# Fitting a nanobody to a DUF1844 protein

A glutamate stands out from one of the target's helices, a negative charge among largely nonpolar neighbours. The target is a DUF1844 domain-containing protein from a Planctomycetaceae bacterium, and the binder is a nanobody. Nothing here has been measured in a laboratory: all structures and outcomes are computed.

Target sequence: MTDETQPTSSEGADEAEARRRDLENLPPPRFETLIQILSTQAVVALGMVPGPNGEVTREMPLARHFIDLLAILEEKTKGNRTPEENRNIDTALHELRIAFTHTSNQLKK

Starting nanobody: QVQLQESGGGLVQAGGSLRLSCAASGSISDILFVTWYRQAPGKQREWVATMAGSGMTYYASSVEGRFTLSRDNAKNTVYLQMNSLKPEDTAVYYCNLLDGVRQYWGQGTQVTVSS

In silico complex, binder last:
Amino acid sequence: MTDETQPTSSEGADEAEARRRDLENLPPPRFETLIQILSTQAVVALGMVPGPNGEVTREMPLARHFIDLLAILEEKTKGNRTPEENRNIDTALHELRIAFTHTSNQLKK
Amino acid sequence: QVQLQESGGGLVQAGGSLRLSCAASGSISDILFVTWYRQAPGKQREWVATMAGSGMTYYASSVEGRFTLSRDNAKNTVYLQMNSLKPEDTAVYYCNLLDGVRQYWGQGTQVTVSS
Repeated sequence: MTDETQPTSSEGADEAEARRRDLENLPPPRFETLIQILSTQAVVALGMVPGPNGEVTREMPLARHFIDLLAILEEKTKGNRTPEENRNIDTALHELRIAFTHTSNQLKK
Repeated sequence: QVQLQESGGGLVQAGGSLRLSCAASGSISDILFVTWYRQAPGKQREWVATMAGSGMTYYASSVEGRFTLSRDNAKNTVYLQMNSLKPEDTAVYYCNLLDGVRQYWGQGTQVTVSS
């Protein structure tokens, strides 16, 4: 048994309680949540917001990858979306594609 | 042409709140991202929060849970609600708007949080 990984009574309990609250407050499993997951990965890869480690990086092939995944989601769900869901995915794809082009042009400078 | 104006800054006690506004004048065809940055004297500019045109929001870890972005499309305005303010939040706050082709910057608004 290792004691260096064992949480302290107050800090470990607080972190475990915070984790339980996070898991109890997960976003609803809706179509827009899936869009948000893919869009966030693309936005981070574009370097428009920092990643999980707090660093801003720009990984254009990864950004393309997540945009393409979102495009597959759009194509595979055609005809099976509400009007609001249509707007959400169309808007997300539109803004990510333009942001990708903008970022690509900035790199050529 | 589009011009951005930040407002809502001021002096506030620690634990207090302020709401910053970033108002765009002129015709904006697409708002892709609106980003708040801040810069304290002698420090590098720091990313604070970003709102995508889709409504998705992203926050720096130092402000998450305390700051909230919102927008009013009828007024072409994005808001940053800042709660539970700390002295380390003292800075000039700038908004940046990306409309697909151009970036626009405001002149900044001072936020001072006293202990």

Residues are numbered sequentially along each chain, not by an antibody scheme. At the start, the binder's CDR2 backbone hydrogen-bonds to that glutamate, Glu95, while its Met56 and Tyr58 lie along the target helix running from Glu32 to Val43. Each candidate edits the running best and is compared with it.

## The CDR2 face and the CDR3 edge

Are Y58D and G100L together likely to strengthen binding? No, they probably weaken it. The binder's Tyr58, in CDR2, hydrogen-bonds to the target's Thr40 and rests against Thr40, Val43 and Val49, while Gly100, in CDR3, only grazes the target's Ile98 and His102. With both replaced, the model cannot place the nanobody reliably. Aspartate seems a poor match for two valines, but this candidate cannot separate the edits, and neither is kept.

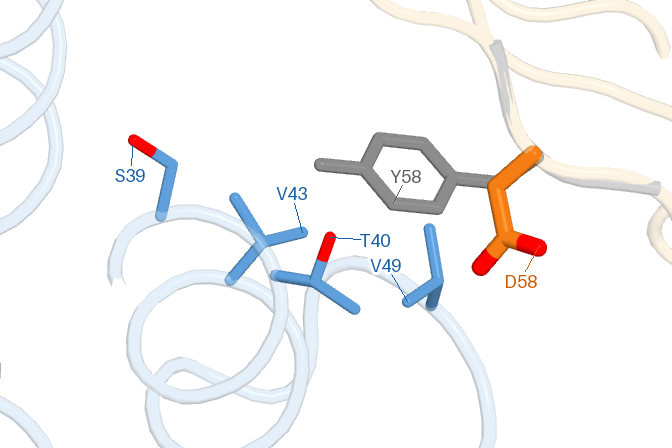
Y58D is laid onto the earlier design's pose near the target's Thr40, Val43 and Val49, with the old side chain gray, the new one orange and target residues blue. These views use one predicted model apiece and draw its polar contacts as dashes; the text counts only contacts that most of the models share.

Should we expect M56F to boost binding? Yes, a boost is predicted. The binder's Met56 lies against the target's Gln36 and Ser39. Phenylalanine keeps both contacts and extends to Glu32 and Ile35, so its broad ring probably covers more of the helix, including a nonpolar side chain. M56F enters the running best.

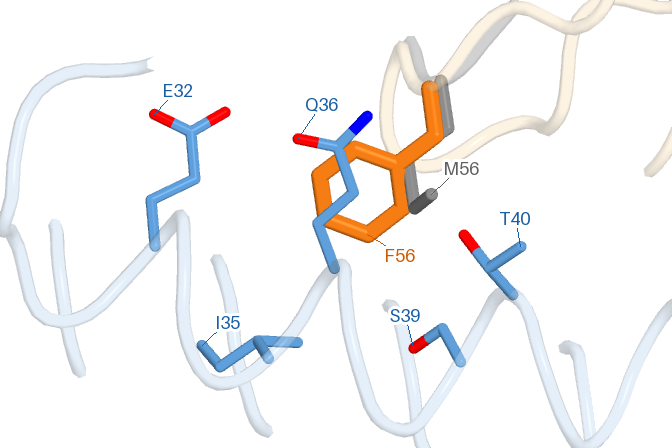
M56F is shown beside the target's Glu32, Ile35, Gln36 and Ser39.

Is G100L on its own tolerated without loss of affinity? No, a large loss is predicted. The binder's Gly100 hardly meets the target's Ile98 and His102, yet leucine here leaves no trustworthy pose. The bulky side chain may crowd the interface or disturb the shape of CDR3. This edit could also account for the uncertain pose in its pairing with Y58D. Glycine stays.

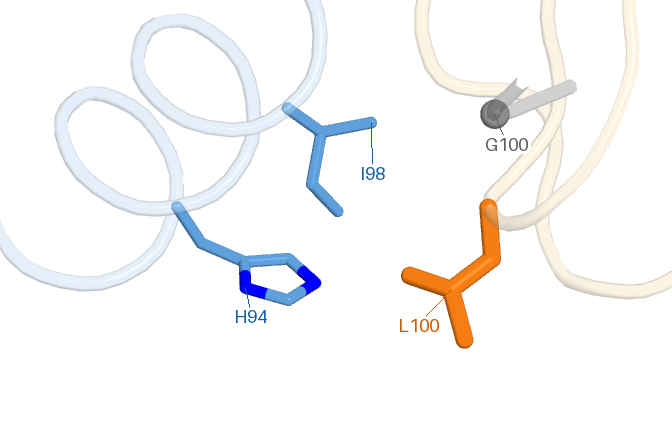
G100L is shown with the target's His94 and Ile98.

Would F56M with G100S make the binder better? Probably not; it looks worse. Returning to methionine gives up the target's Glu32 and Ile35, while the binder's new Ser100 settles against the target's Ile98. Losing the ring is a plausible cause, given the earlier comparison at position 56, but serine's own effect is not isolated. Both edits are dropped.

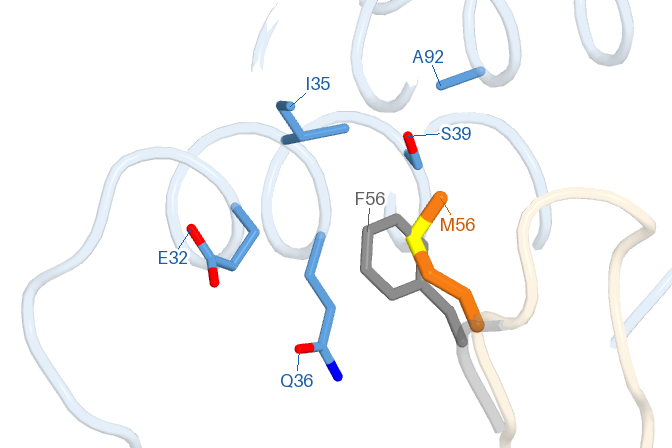
F56M is shown among the target's Glu32, Ile35, Gln36 and Ser39.

## CDR1 and CDR2 against the helices

Is the F33Y variant better, worse or the same as the running best for binding the target? Much worse, the model predicts. The binder's Phe33, in CDR1, nestles against the target's Val43 and Met48. Tyrosine adds only a hydroxyl, but no convincing pose remains. This nonpolar spot may offer the hydroxyl neither room nor a hydrogen-bond partner, and Phe33 is retained.

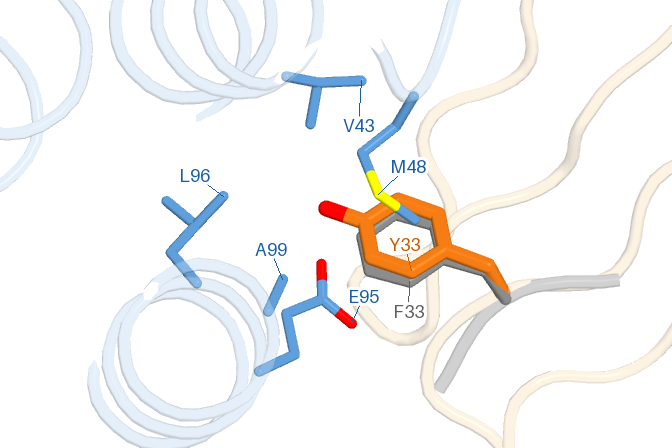
F33Y is laid onto the earlier design's pose near the target's Val43, Met48, Leu96 and Ala99.

Does S54N help, hurt or make no difference? It is predicted to hurt. The binder's Ser54, in CDR2, hydrogen-bonds to the target's Glu95 through both its backbone and its side chain. Asparagine keeps the backbone bond and touches the target's Thr91, but loses the side-chain bond. Serine's short hydroxyl seems better placed for the carboxylate, and it stays.

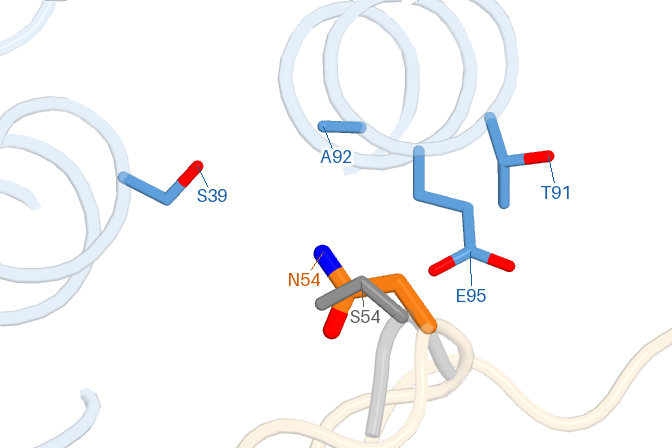
S54N is shown with the target's Thr91, Ala92 and Glu95.

Is F56I likely to strengthen binding? No, it probably weakens it. Isoleucine holds on to the target's Gln36 but lets go of Glu32, Ile35 and Ser39. The binder's Tyr58 picks up the target's Val43, a contact that comes and goes between models, without making up the difference. Being hydrophobic is apparently not enough without the ring's reach, so Phe56 remains.

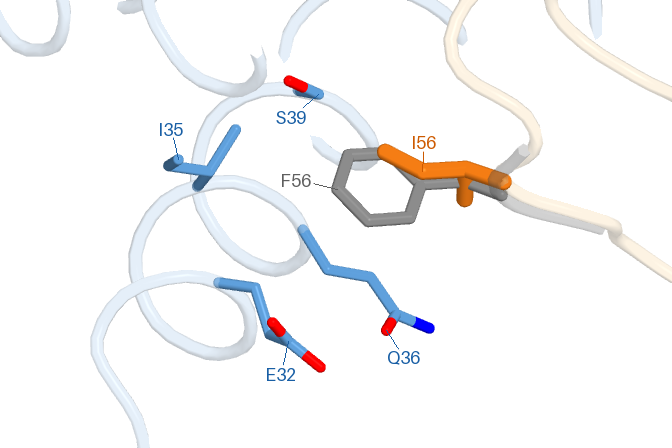
F56I is shown beside the target's Glu32, Ile35, Gln36 and Ser39.

Should we expect F56N to boost binding? No, expect a steep decline. Phenylalanine's spread from the target's Glu32 to Ser39 gives way to a complex the model cannot settle on. A short, polar amide is probably a poor cover for this stretch of helix, and the edit is discarded.

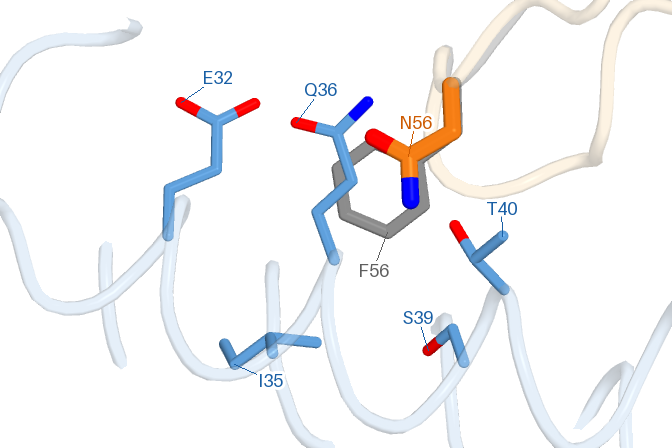
F56N is laid onto the earlier design's pose near the target's Glu32, Ile35, Gln36 and Ser39.

## The CDR3 rim and the CDR2 strand

Is Q103E tolerated without loss of affinity? Yes, and predicted affinity even improves greatly. The binder's Gln103, in CDR3, only brushes the target's His102. Glutamate brushes both His102 and Gln106, and the binder's Tyr58 gains contact with the target's Val43. A carboxylate could suit these two hydrogen-bond donors, but such light contacts do not explain so large a gain. Q103E is carried forward.

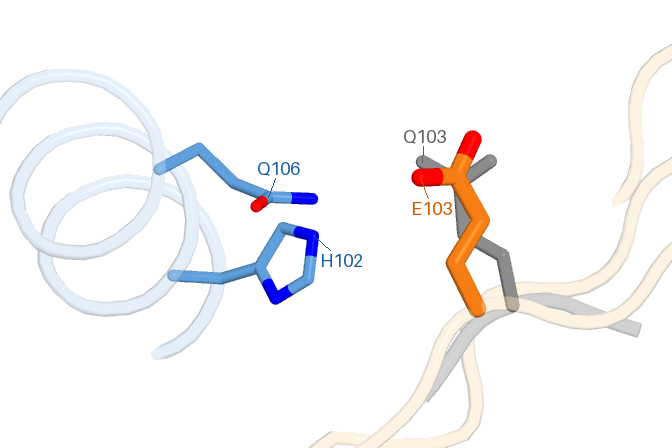
Q103E is shown with the target's His102 and Gln106.

Would F56N make the binder better now that it carries Glu103? Probably not; it looks far worse. This time a pose is available, and asparagine merely skims the target's Gln36 and Ser39, with no contact to Glu32 or Ile35. That supports the inference that position 56 needs a large packing surface. The running best is unchanged.

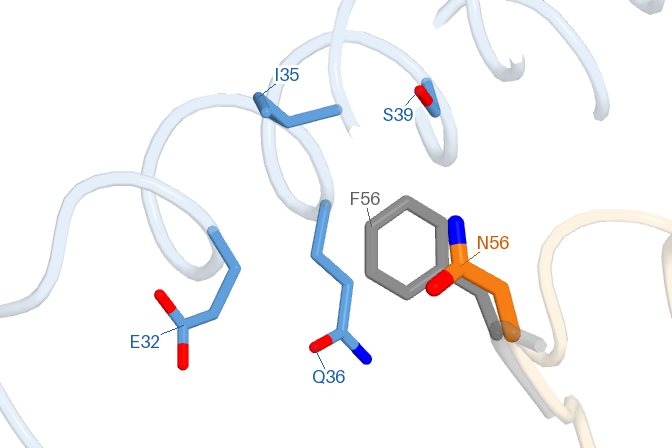
F56N is shown beside the target's Glu32, Ile35, Gln36 and Ser39.

Is the Y58W variant better, worse or the same as the running best? Better, by prediction. Tryptophan preserves tyrosine's hydrogen bond to the target's Thr40 and its packing on Thr40, Val43 and Val49, then adds Ser39. The binder's Ser54 also comes to rest on the target's Thr91. The indole probably suits this partly polar patch by offering more surface while still supplying a hydrogen-bond donor. Y58W joins the running best.

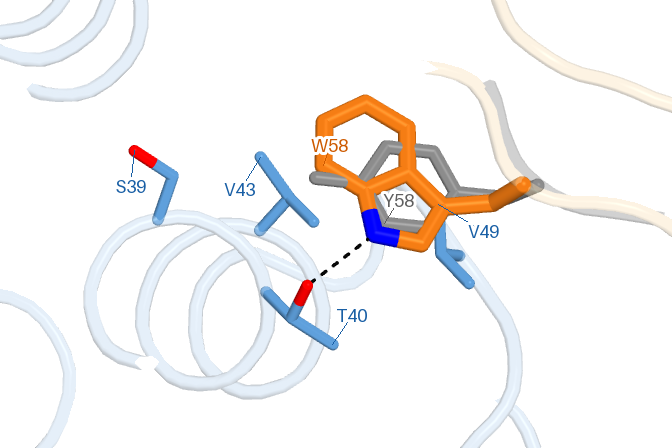
Y58W is shown against the target's Ser39, Thr40, Val43 and Val49.

Does F56T help, hurt or make no difference? It hurts badly in the model. Of the ring's contacts with the target's Glu32, Ile35, Gln36 and Ser39, threonine retains just a faint touch on Gln36. Like asparagine, it seems too small and polar for the job, so phenylalanine stays.

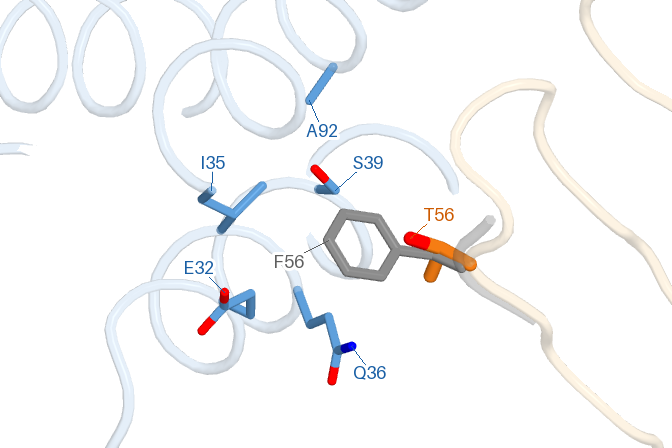
F56T is shown near the target's Glu32, Ile35, Gln36 and Ser39.

## Around the CDR2 turn

Is S54L likely to strengthen binding? No, it probably weakens it. Leucine keeps serine's contact with the target's Thr91 and its backbone bond to Glu95, and it also reaches Asn88. It cannot, however, make the side-chain hydrogen bond to Glu95. As with asparagine, extra contact does not appear to repay that loss, and Ser54 is kept.

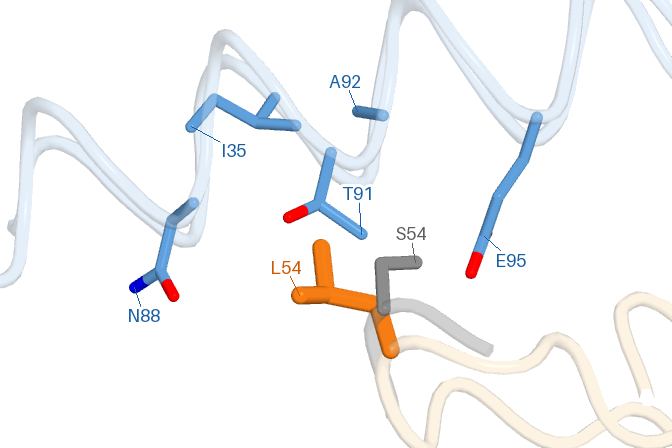
S54L is shown with the target's Asn88, Thr91 and Glu95.

Should we expect T57S to boost binding? No, expect essentially no change. The binder's Thr57, in CDR2, scarcely reaches the target's Gln36, and serine makes no lasting contact at all. The missing methyl group probably contributes little, and the running best keeps threonine.

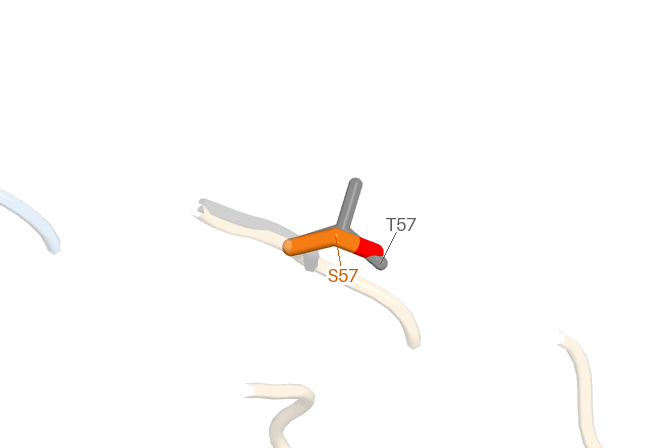
T57S is shown with no target residue close enough to be drawn.

Are G53D and G100S together tolerated without loss of affinity? Yes, and predicted affinity even improves. Asp53, in the binder's CDR2, keeps glycine's backbone bond to the target's Glu95 and adds packing on Thr91, although it brings a negative charge close to Glu95. The binder's Ser100, like glycine, only grazes the target's Ile98. Elsewhere, the binder's Glu103 closes on the target's His102, while its Thr50 loses the target's Val49. The added packing may outweigh the repulsion, but neither edit is tested alone, so neither can take the credit. Both are carried forward.

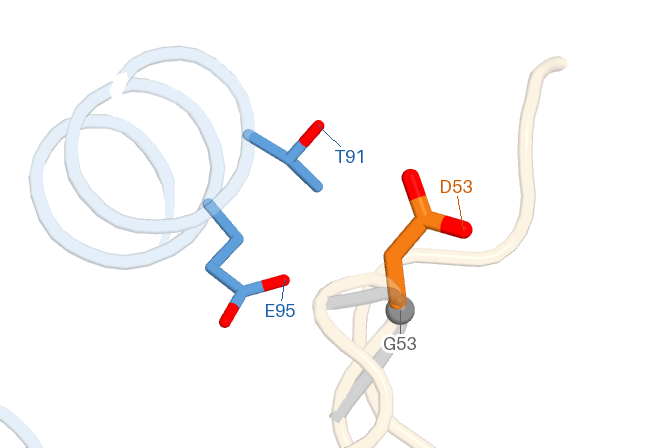
G53D is shown beside the target's Thr91 and Glu95.

Would A52R make the binder better? Probably not; it looks far worse. The binder's Ala52, in CDR2, is barely in contact with the target's Glu95. Arginine forms a salt bridge with it and presses against Gln36, Ala92 and Glu95, but the pose shifts. The binder's Ser54 loses both hydrogen bonds to Glu95 and its contact with Ala92. The long side chain seems to displace a better arrangement, and the edit is dropped.

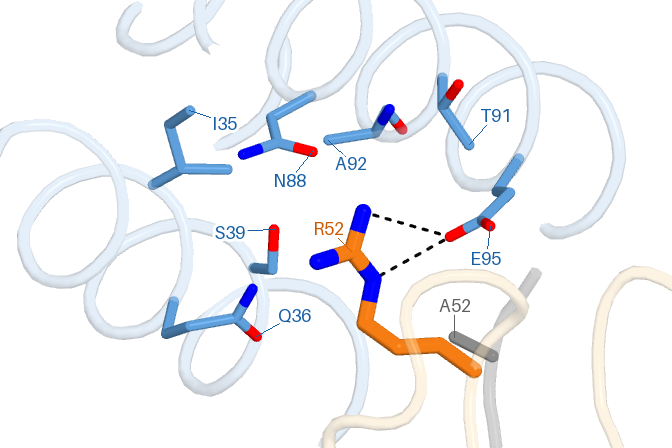
A52R is shown among the target's Gln36, Ala92 and Glu95.

## The interface as a whole

The best design overall carries G53D, M56F, Y58W, G100S and Q103E. It is predicted to bind far better than the starting nanobody, and its interface is modelled with confidence.

Final nanobody: QVQLQESGGGLVQAGGSLRLSCAASGSISDILFVTWYRQAPGKQREWVATMADSGFTWYASSVEGRFTLSRDNAKNTVYLQMNSLKPEDTAVYYCNLLDSVREYWGQGTQVTVSS

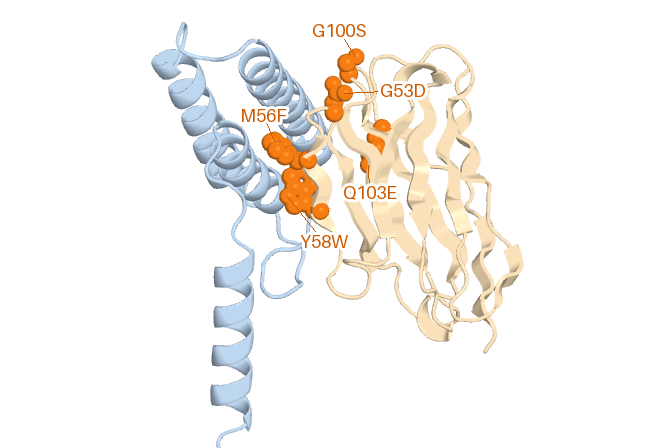
The whole final complex is shown with the target pale blue, the binder pale orange and the side chains that differ from the start as orange spheres.

What does this target want from a binder? The predictions favor aromatic side chains at three binder positions: Phe56 across the target's Ile35, Gln36 and Ser39; Trp58 over Val43 and Val49, hydrogen-bonded to Thr40; and Phe33 against Val43, Met48 and Ala99. The binder's Leu32, Trp47 and Leu98 add nonpolar packing, though no candidate tests them.

Among polar contacts, they favor holding the target's Glu95 with the binder's backbone at 53 and 54 and with the Ser54 hydroxyl. They also favor the binder's Glu103, which in the final model hydrogen-bonds to the target's His102 and Gln106. Asp53 and Ser100 are supported only as a pair.

In the binder, the predictions argue against small or polar residues at 56, tyrosine at 33, leucine at 100 and larger replacements for Ser54. They also disfavor arginine at 52, whose salt bridge comes at the cost of the hydrogen bonds Ser54 makes to the target's Glu95.